# Nanobody side chains at the surface of a VRR-NUC protein

The target was a VRR-NUC domain-containing protein from Fusobacterium, and the sequence used may represent a single domain of it. The site lay across several largely hydrophobic strands, bordered by helices and loops that carried both nonpolar and charged side chains.

Target sequence: MKKSEREIEAYLVKSIKNKNGLCMKWTSPGNAGVPDRIVIVPGGDVYFVELKAEGKREDLSPLQRNFINKLKNLNCDARVIASFKEVDEFIEEVMPNEVYTT

Starting nanobody sequence: EVQLVESGGGLVQPGGSLRLSCAASGRTESIFLMAWYRQAPGKGRELVAGIIIGGGTLYADSVKGRFTISRDNAKNTLYLQMNSLRPEDTAVYYCAAYTFRIGSESDPEGGVQKYWGQGTLVTVSS

Predicted starting complex, target first:
Amino acid sequence: MKKSEREIEAYLVKSIKNKNGLCMKWTSPGNAGVPDRIVIVPGGDVYFVELKAEGKREDLSPLQRNFINKLKNLNCDARVIASFKEVDEFIEEVMPNEVYTT
Amino acid sequence: EVQLVESGGGLVQPGGSLRLSCAASGRTESIFLMAWYRQAPGKGRELVAGIIIGGGTLYADSVKGRFTISRDNAKNTLYLQMNSLRPEDTAVYYCAAYTFRIGSESDPEGGVQKYWGQGTLVTVSS
């Protein structure tokens, strides 16, 4: 059963909040194709995330593709997430590796 | 470039209250997020609270219900109201601001830039 974009977005928001990050909906008026979410982790690093429904990972509009490329050219981390598995992988990659947590 | 200056730290007894301020100056029109972080001695820096310009707030579970983040848009000043303070809240508190600019690709401040204040010490001790 394939997950909708909204289900994947909700899972991302919950997963980031559970790890003490911020996952914000950000709309930039006048800028087409902006990513759905900005994620900030406890160390202060920032990630731009475009959500797509499962099986629709490559379904980017030309405006979305152009904006993601522009972010990459500015050395920003911009990526597409299109499954619960990809959310889990993202969390593992970007959350701080704390050896001694209590 | 953005400059941040925190104030309002000090010594307070458990159960007491403090209000931290963070004045932002410089190119503040591109700020989209402000946050409070804290760092206790010998520990890593942790996110306390964040506020999206024009909207939502988010809090670490350890401070939820006790701390309130707010911003005065007219004065470009971020606040943290800290109530019911505990000894474990003892830390240096840092203001952070995040800016986003697409601008010219030759602009050295293009993309996301992060700015930190110098920190203000909060000590909660009897």

All structures and binding outcomes described here were computed, and none was measured. Residues are numbered sequentially along each chain, not by an antibody convention. Each candidate carried one mutation and was compared with the parent sequence, meaning the best design up to that point.

## The strand face and its borders

L33N placed a small amide in CDR1, where the binder's Leu33 had rested against target Leu22, Met24 and Ile40. Predicted affinity decreased sharply, and the parent sequence was kept. The candidate had no reliable modelled pose. Asparagine is close to leucine in size, so the likely cost was burying a polar group among side chains that offered it no good hydrogen-bond partner.

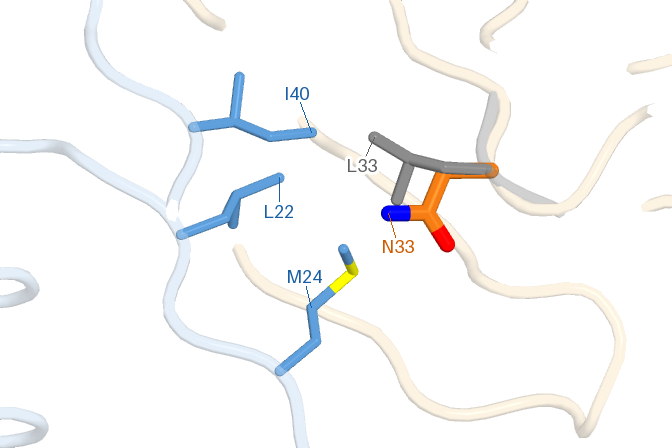
L33N laid onto the parent's pose near target Leu22, Met24 and Ile40, with the old side chain gray, the new one orange and target residues blue. The close-ups each come from a single predicted structure, whose polar contacts are dashed; a bond that most other predictions lack is treated as absent in the text.

K114Y exchanged a CDR3 lysine, which lay against target Gly44, for an aromatic residue. The calculation disfavored it and could not place the binder with confidence. The target's Asp45 adjoins Gly44, so a flexible, positively charged side chain may have suited this edge better than a neutral ring.

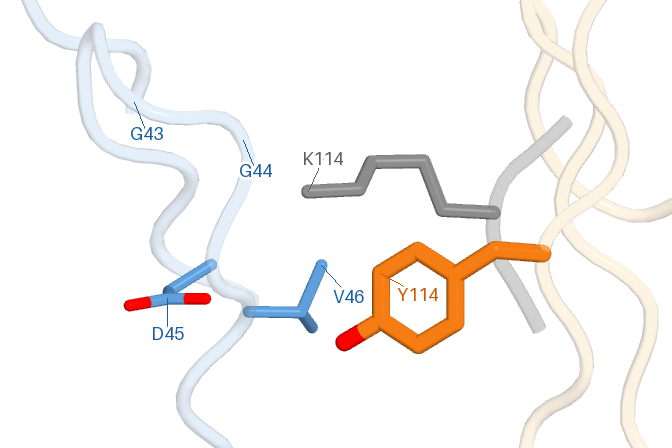
K114Y with target Gly43, Gly44, Asp45 and Val46.

L33Y put tyrosine in place of the CDR1 leucine that touched target Leu22, Met24 and Ile40. This candidate was predicted to bind worse, and its docking was uncertain. Either the larger ring or its hydroxyl could have been unwelcome on the nonpolar patch, and this mutation alone could not distinguish the two.

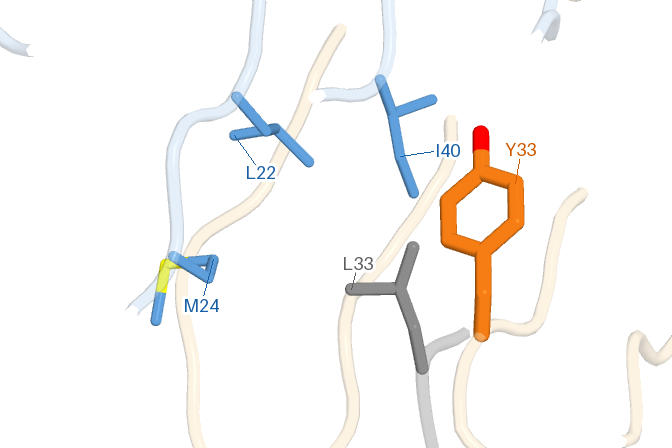
L33Y with target Leu22, Met24 and Ile40.

G110D added an acidic side chain to CDR3 at a glycine that only grazed target Leu74. It came out behind in the prediction, with no dependable pose to inspect. A charge beside leucine may have been costly to desolvate, or aspartate may have disturbed the shape of the loop.

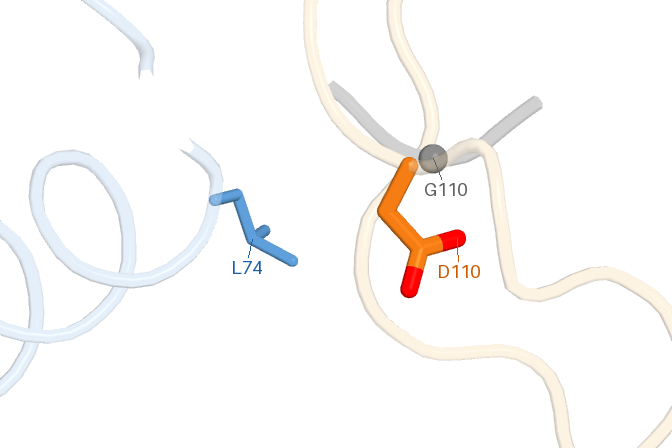
G110D beside target Leu74.

K114S shortened the binder's lysine next to target Gly44 to a small polar residue. The mutation was predicted to impair binding and left the arrangement of the complex unresolved. Since both a large and a small neutral replacement had fallen behind, the loss of lysine's charge or reach was a likelier cause than crowding.

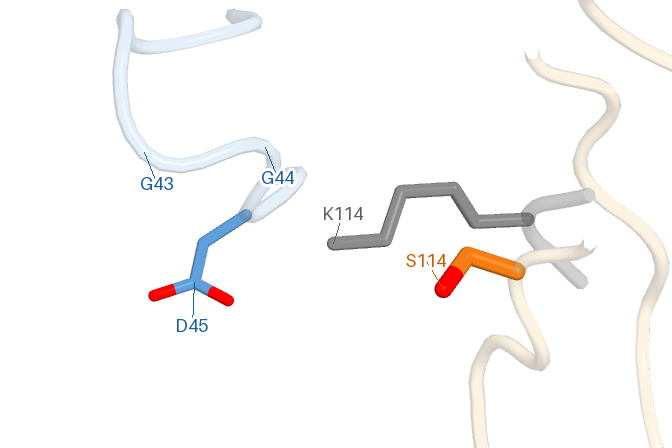
K114S with target Gly43, Gly44 and Asp45.

I52Y introduced a ring into CDR2, where Ile52 had contacted target Met24. The calculation strongly disfavored this candidate, so the starting design remained the parent sequence. No trustworthy pose emerged, but tyrosine was plausibly too long and rigid for the space that isoleucine occupied against the strand.

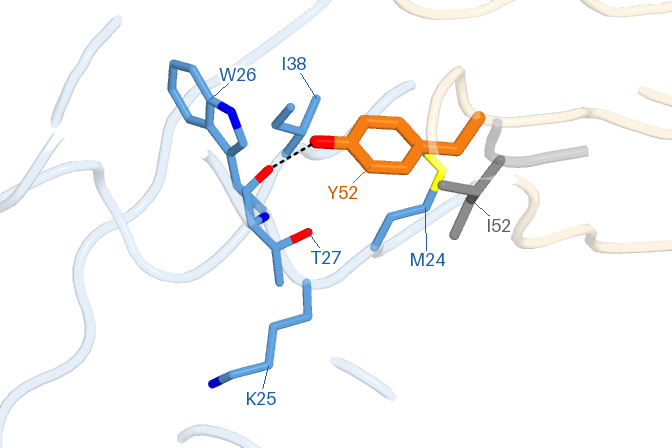
I52Y with target Met24, Lys25, Trp26, Thr27 and Ile38.

## Around the target's Trp26

F100L replaced a CDR3 phenylalanine, seated among target Trp26, Phe48 and Leu71, with a smaller aliphatic residue. Predicted affinity increased greatly, and the candidate became the parent sequence. Leu100 kept the contacts with Trp26 and Leu71, while the binder's Phe32 now reached Phe48. In the framework, Leu47 gained a contact with target Ile40, and Asp61 with target Lys17. These scattered gains suggested that removing the ring let the whole nanobody settle more favorably, even though position 100 itself touched less.

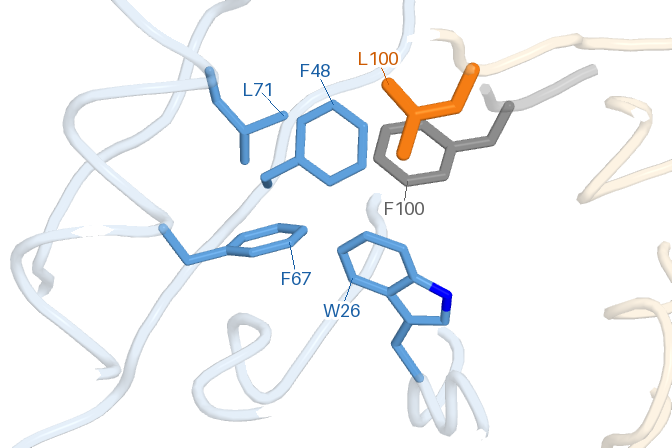
F100L with target Trp26, Phe48, Phe67 and Leu71.

L100V trimmed the binder's new leucine, which lay against target Trp26 and Leu71. The candidate came out far behind in the prediction and lacked a well-defined pose, so Leu100 stayed. Valine is shorter and branches next to the backbone, and it probably could not reach the same partners. Together, the variants pointed to a narrow size preference, with leucine between too much bulk and too little.

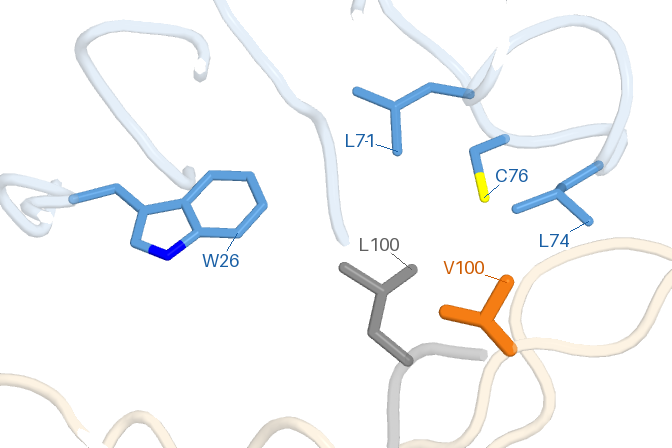
L100V with target Trp26, Leu71, Leu74 and Cys76.

I52N made a CDR2 position polar where isoleucine now touched both Met24 and Trp26 of the target. It was predicted to bind much worse, and no convincing complex was obtained. An amide would be a poor substitute for hydrocarbon against methionine and tryptophan. Taken with I52Y, this suggested a need for a side chain both compact and nonpolar.

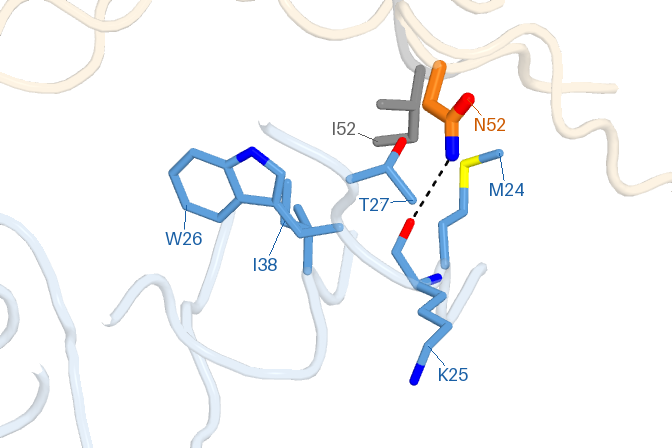
I52N with target Met24, Lys25, Trp26, Thr27 and Ile38.

## CDR3 along the target's Gly44 to Phe48 strand

V112T swapped a methyl group for a hydroxyl on a CDR3 valine that contacted target Phe48 and Cys76. Predicted affinity was essentially unchanged, and the mutation was not carried forward. Thr112 retained both partners and also met target Val46. Elsewhere, the binder's Leu33 regained contact with target Met24, and its Trp116 reached target Gly44. Threonine's similar shape probably preserved the fit, but the added contacts brought no net advantage.

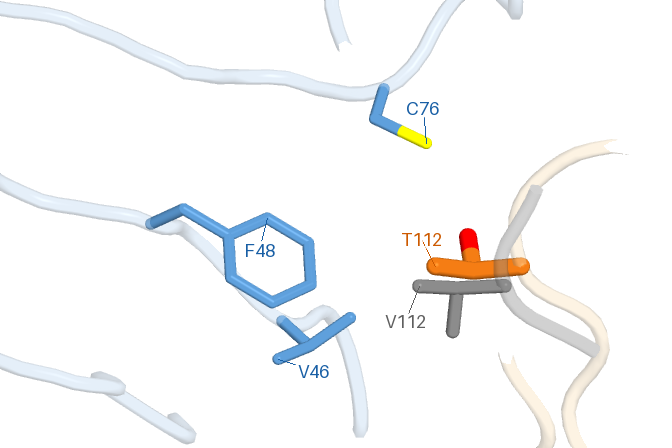
V112T with target Val46, Phe48 and Cys76.

Y98L removed a CDR3 tyrosine that lay over target Gly44 and Val46 and hydrogen-bonded to the Gly44 backbone. The change was predicted to impair binding severely, and the binder could not be positioned reliably. Leucine could supply neither that hydrogen bond nor a flat ring to cover the glycine. Both losses may have mattered, and Tyr98 was retained.

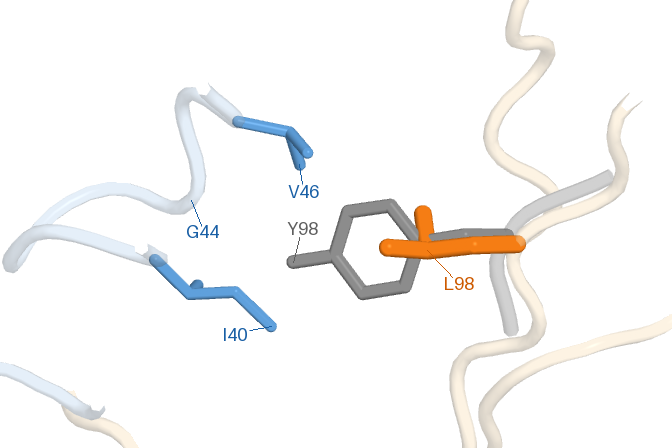
Y98L with target Ile40, Gly44 and Val46.

## The strands and their flanking helices

L58I moved the branch point of a CDR2 side chain that rested on target Leu22 and Met24. Predicted affinity decreased steeply. Ile58 still touched both residues, but the binder's Asp61 lost its contact with target Lys17. The binder's Lys64 also moved away from Lys17, which should have eased a repulsion. The contacts therefore did not explain so large a setback.

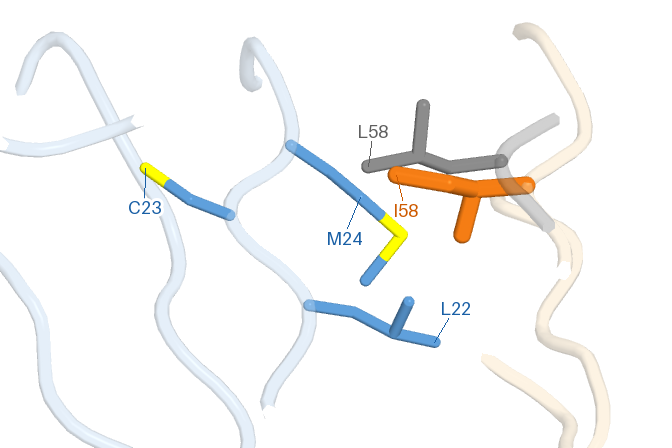
L58I with target Leu22, Cys23 and Met24.

L58D placed a carboxylate at the same binder position, where leucine had met target Leu22 and Met24. The calculation favored it, and it joined F100L in the parent sequence. Asp58 kept both contacts and formed a salt bridge with target Lys17, while the backbone of the binder's Tyr59 gained a hydrogen bond to that lysine. Binder Asp61 and Lys64 drew away from Lys17, as they had with L58I, so the new polar bonds were the more likely source of the gain. At the rim of a hydrophobic patch, a short acid could apparently maintain packing while pairing with a nearby charge.

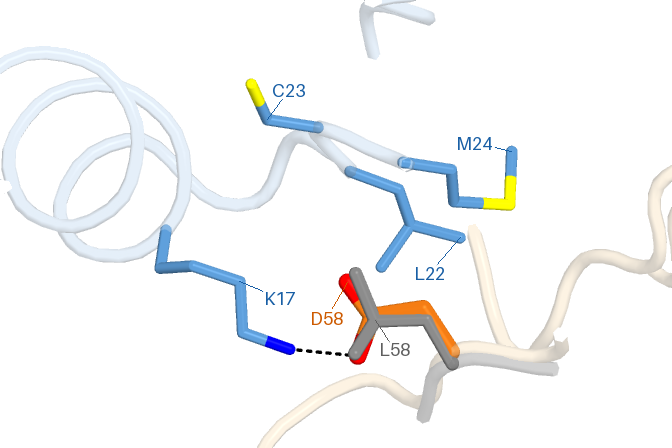
L58D with target Lys17, Leu22, Cys23 and Met24.

G110A added a methyl group to the CDR3 glycine that lightly brushed target Leu74. The candidate came out level in the prediction, and glycine was kept. Ala110 made the same marginal contact. Glycine itself thus seemed dispensable, and the earlier cost of aspartate more probably came from its charge or greater size.

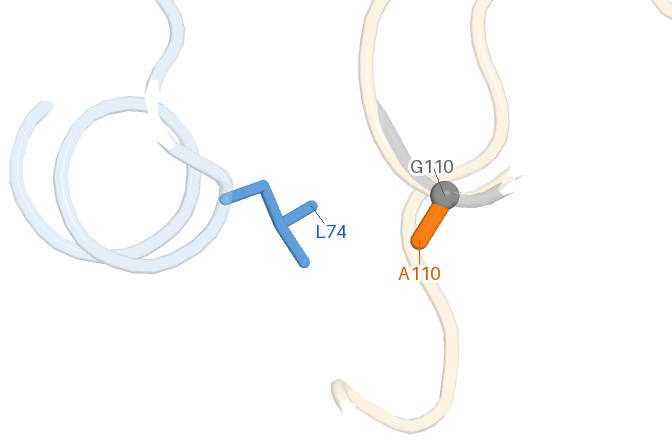
G110A beside target Leu74.

L33F enlarged the CDR1 leucine, which in this parent sequence touched target Met24 and Ile40. The candidate was predicted to bind better, and the mutation was carried forward. Phe33 held both contacts and extended to target Ile38, while the binder's Val112 picked up target Val46. The ring probably covered the nonpolar strand face more fully. Tyrosine's earlier result might then be traced to its hydroxyl, although L33Y had been made without L58D/F100L and the comparison was not exact.

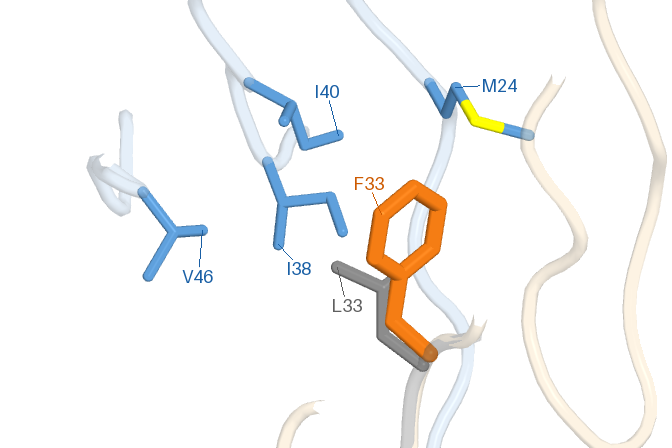
L33F with target Met24, Ile38, Ile40 and Val46.

I52Y was then made in the L33F/L58D/F100L background, where the binder's Ile52 contacted target Met24, Trp26 and Ile38. It fell far behind the parent sequence in the prediction and yielded no credible pose. The same result in two backgrounds supported the inference that tyrosine fitted poorly at this spot, most likely because of its bulk.

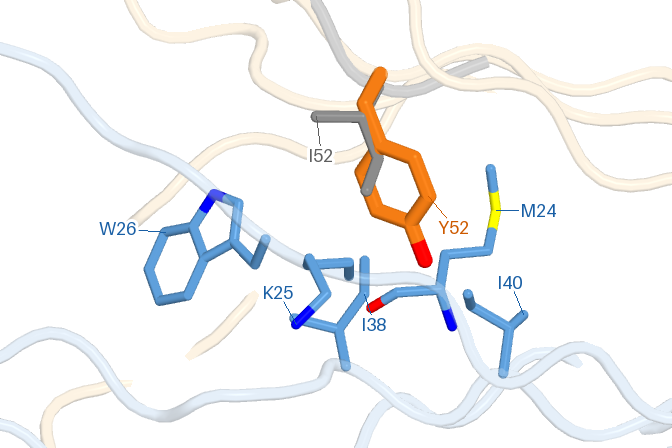
I52Y laid onto the parent's pose, with target Met24, Lys25, Trp26, Ile38 and Ile40.

D58S substituted a neutral hydroxyl for the CDR2 carboxylate that paired with target Lys17 beside Leu22 and Met24. Predicted affinity decreased, and Asp58 stayed. Ser58 still touched Leu22 and Met24 but could not form the salt bridge. This suggested that aspartate's advantage lay in its charge, and that being small and polar was not enough.

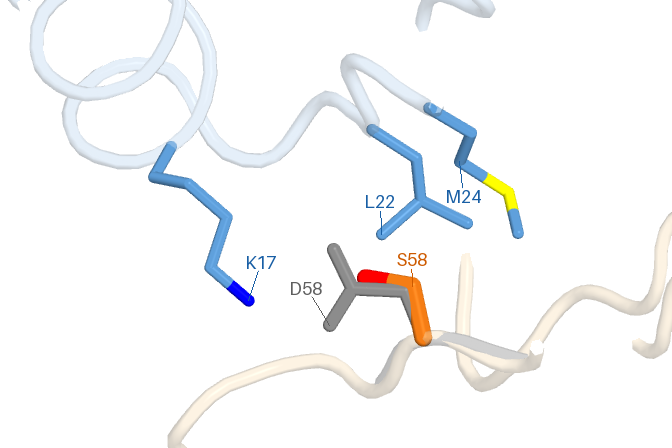
D58S with target Lys17, Leu22 and Met24.

## The interface as a whole

The best design overall was L33F/L58D/F100L. It was predicted to bind far better than the starting nanobody, and its interface was modelled with confidence.

Final nanobody sequence: EVQLVESGGGLVQPGGSLRLSCAASGRTESIFFMAWYRQAPGKGRELVAGIIIGGGTDYADSVKGRFTISRDNAKNTLYLQMNSLRPEDTAVYYCAAYTLRIGSESDPEGGVQKYWGQGTLVTVSS

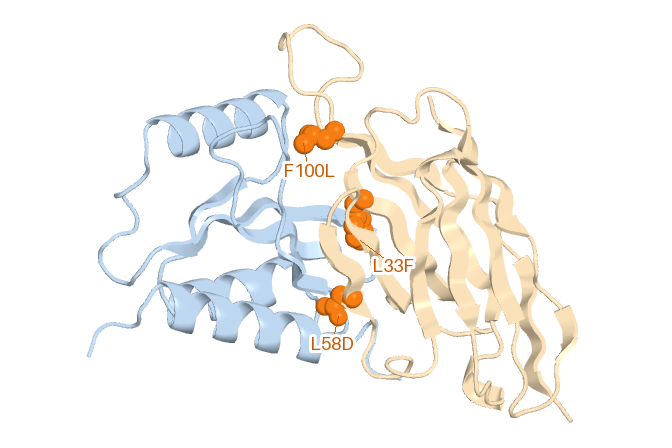
The whole final complex, with the target pale blue, the binder pale orange and the side chains of L33F/L58D/F100L as orange spheres.

The predictions favored a nonpolar center with closely matched side-chain sizes. Binder position 33 did best with phenylalanine over target Met24, Ile38 and Ile40, and position 52 with a compact isoleucine against Met24, Trp26 and Ile38. Position 100 preferred leucine against target Trp26 and Leu71. The binder's Phe32, Leu47 and Ile102 extended this surface in the model, but they were never varied.

Around that center, the predictions favored specific polar partners. Binder Asp58 paired with target Lys17, as did Asp61 in the final model. At the other edge, binder Tyr98 hydrogen-bonded to the backbone of target Gly44, and binder Lys114 formed a salt bridge with target Asp45. Threonine at binder position 112 and alanine at 110 were tolerated without benefit.

The binder changes to avoid, according to the calculation, were polar groups at 33, tyrosine or asparagine at 52, and phenylalanine or valine at 100. It also disfavored isoleucine or serine at 58, leucine at 98, an acid at 110 and the neutral replacements tried at 114.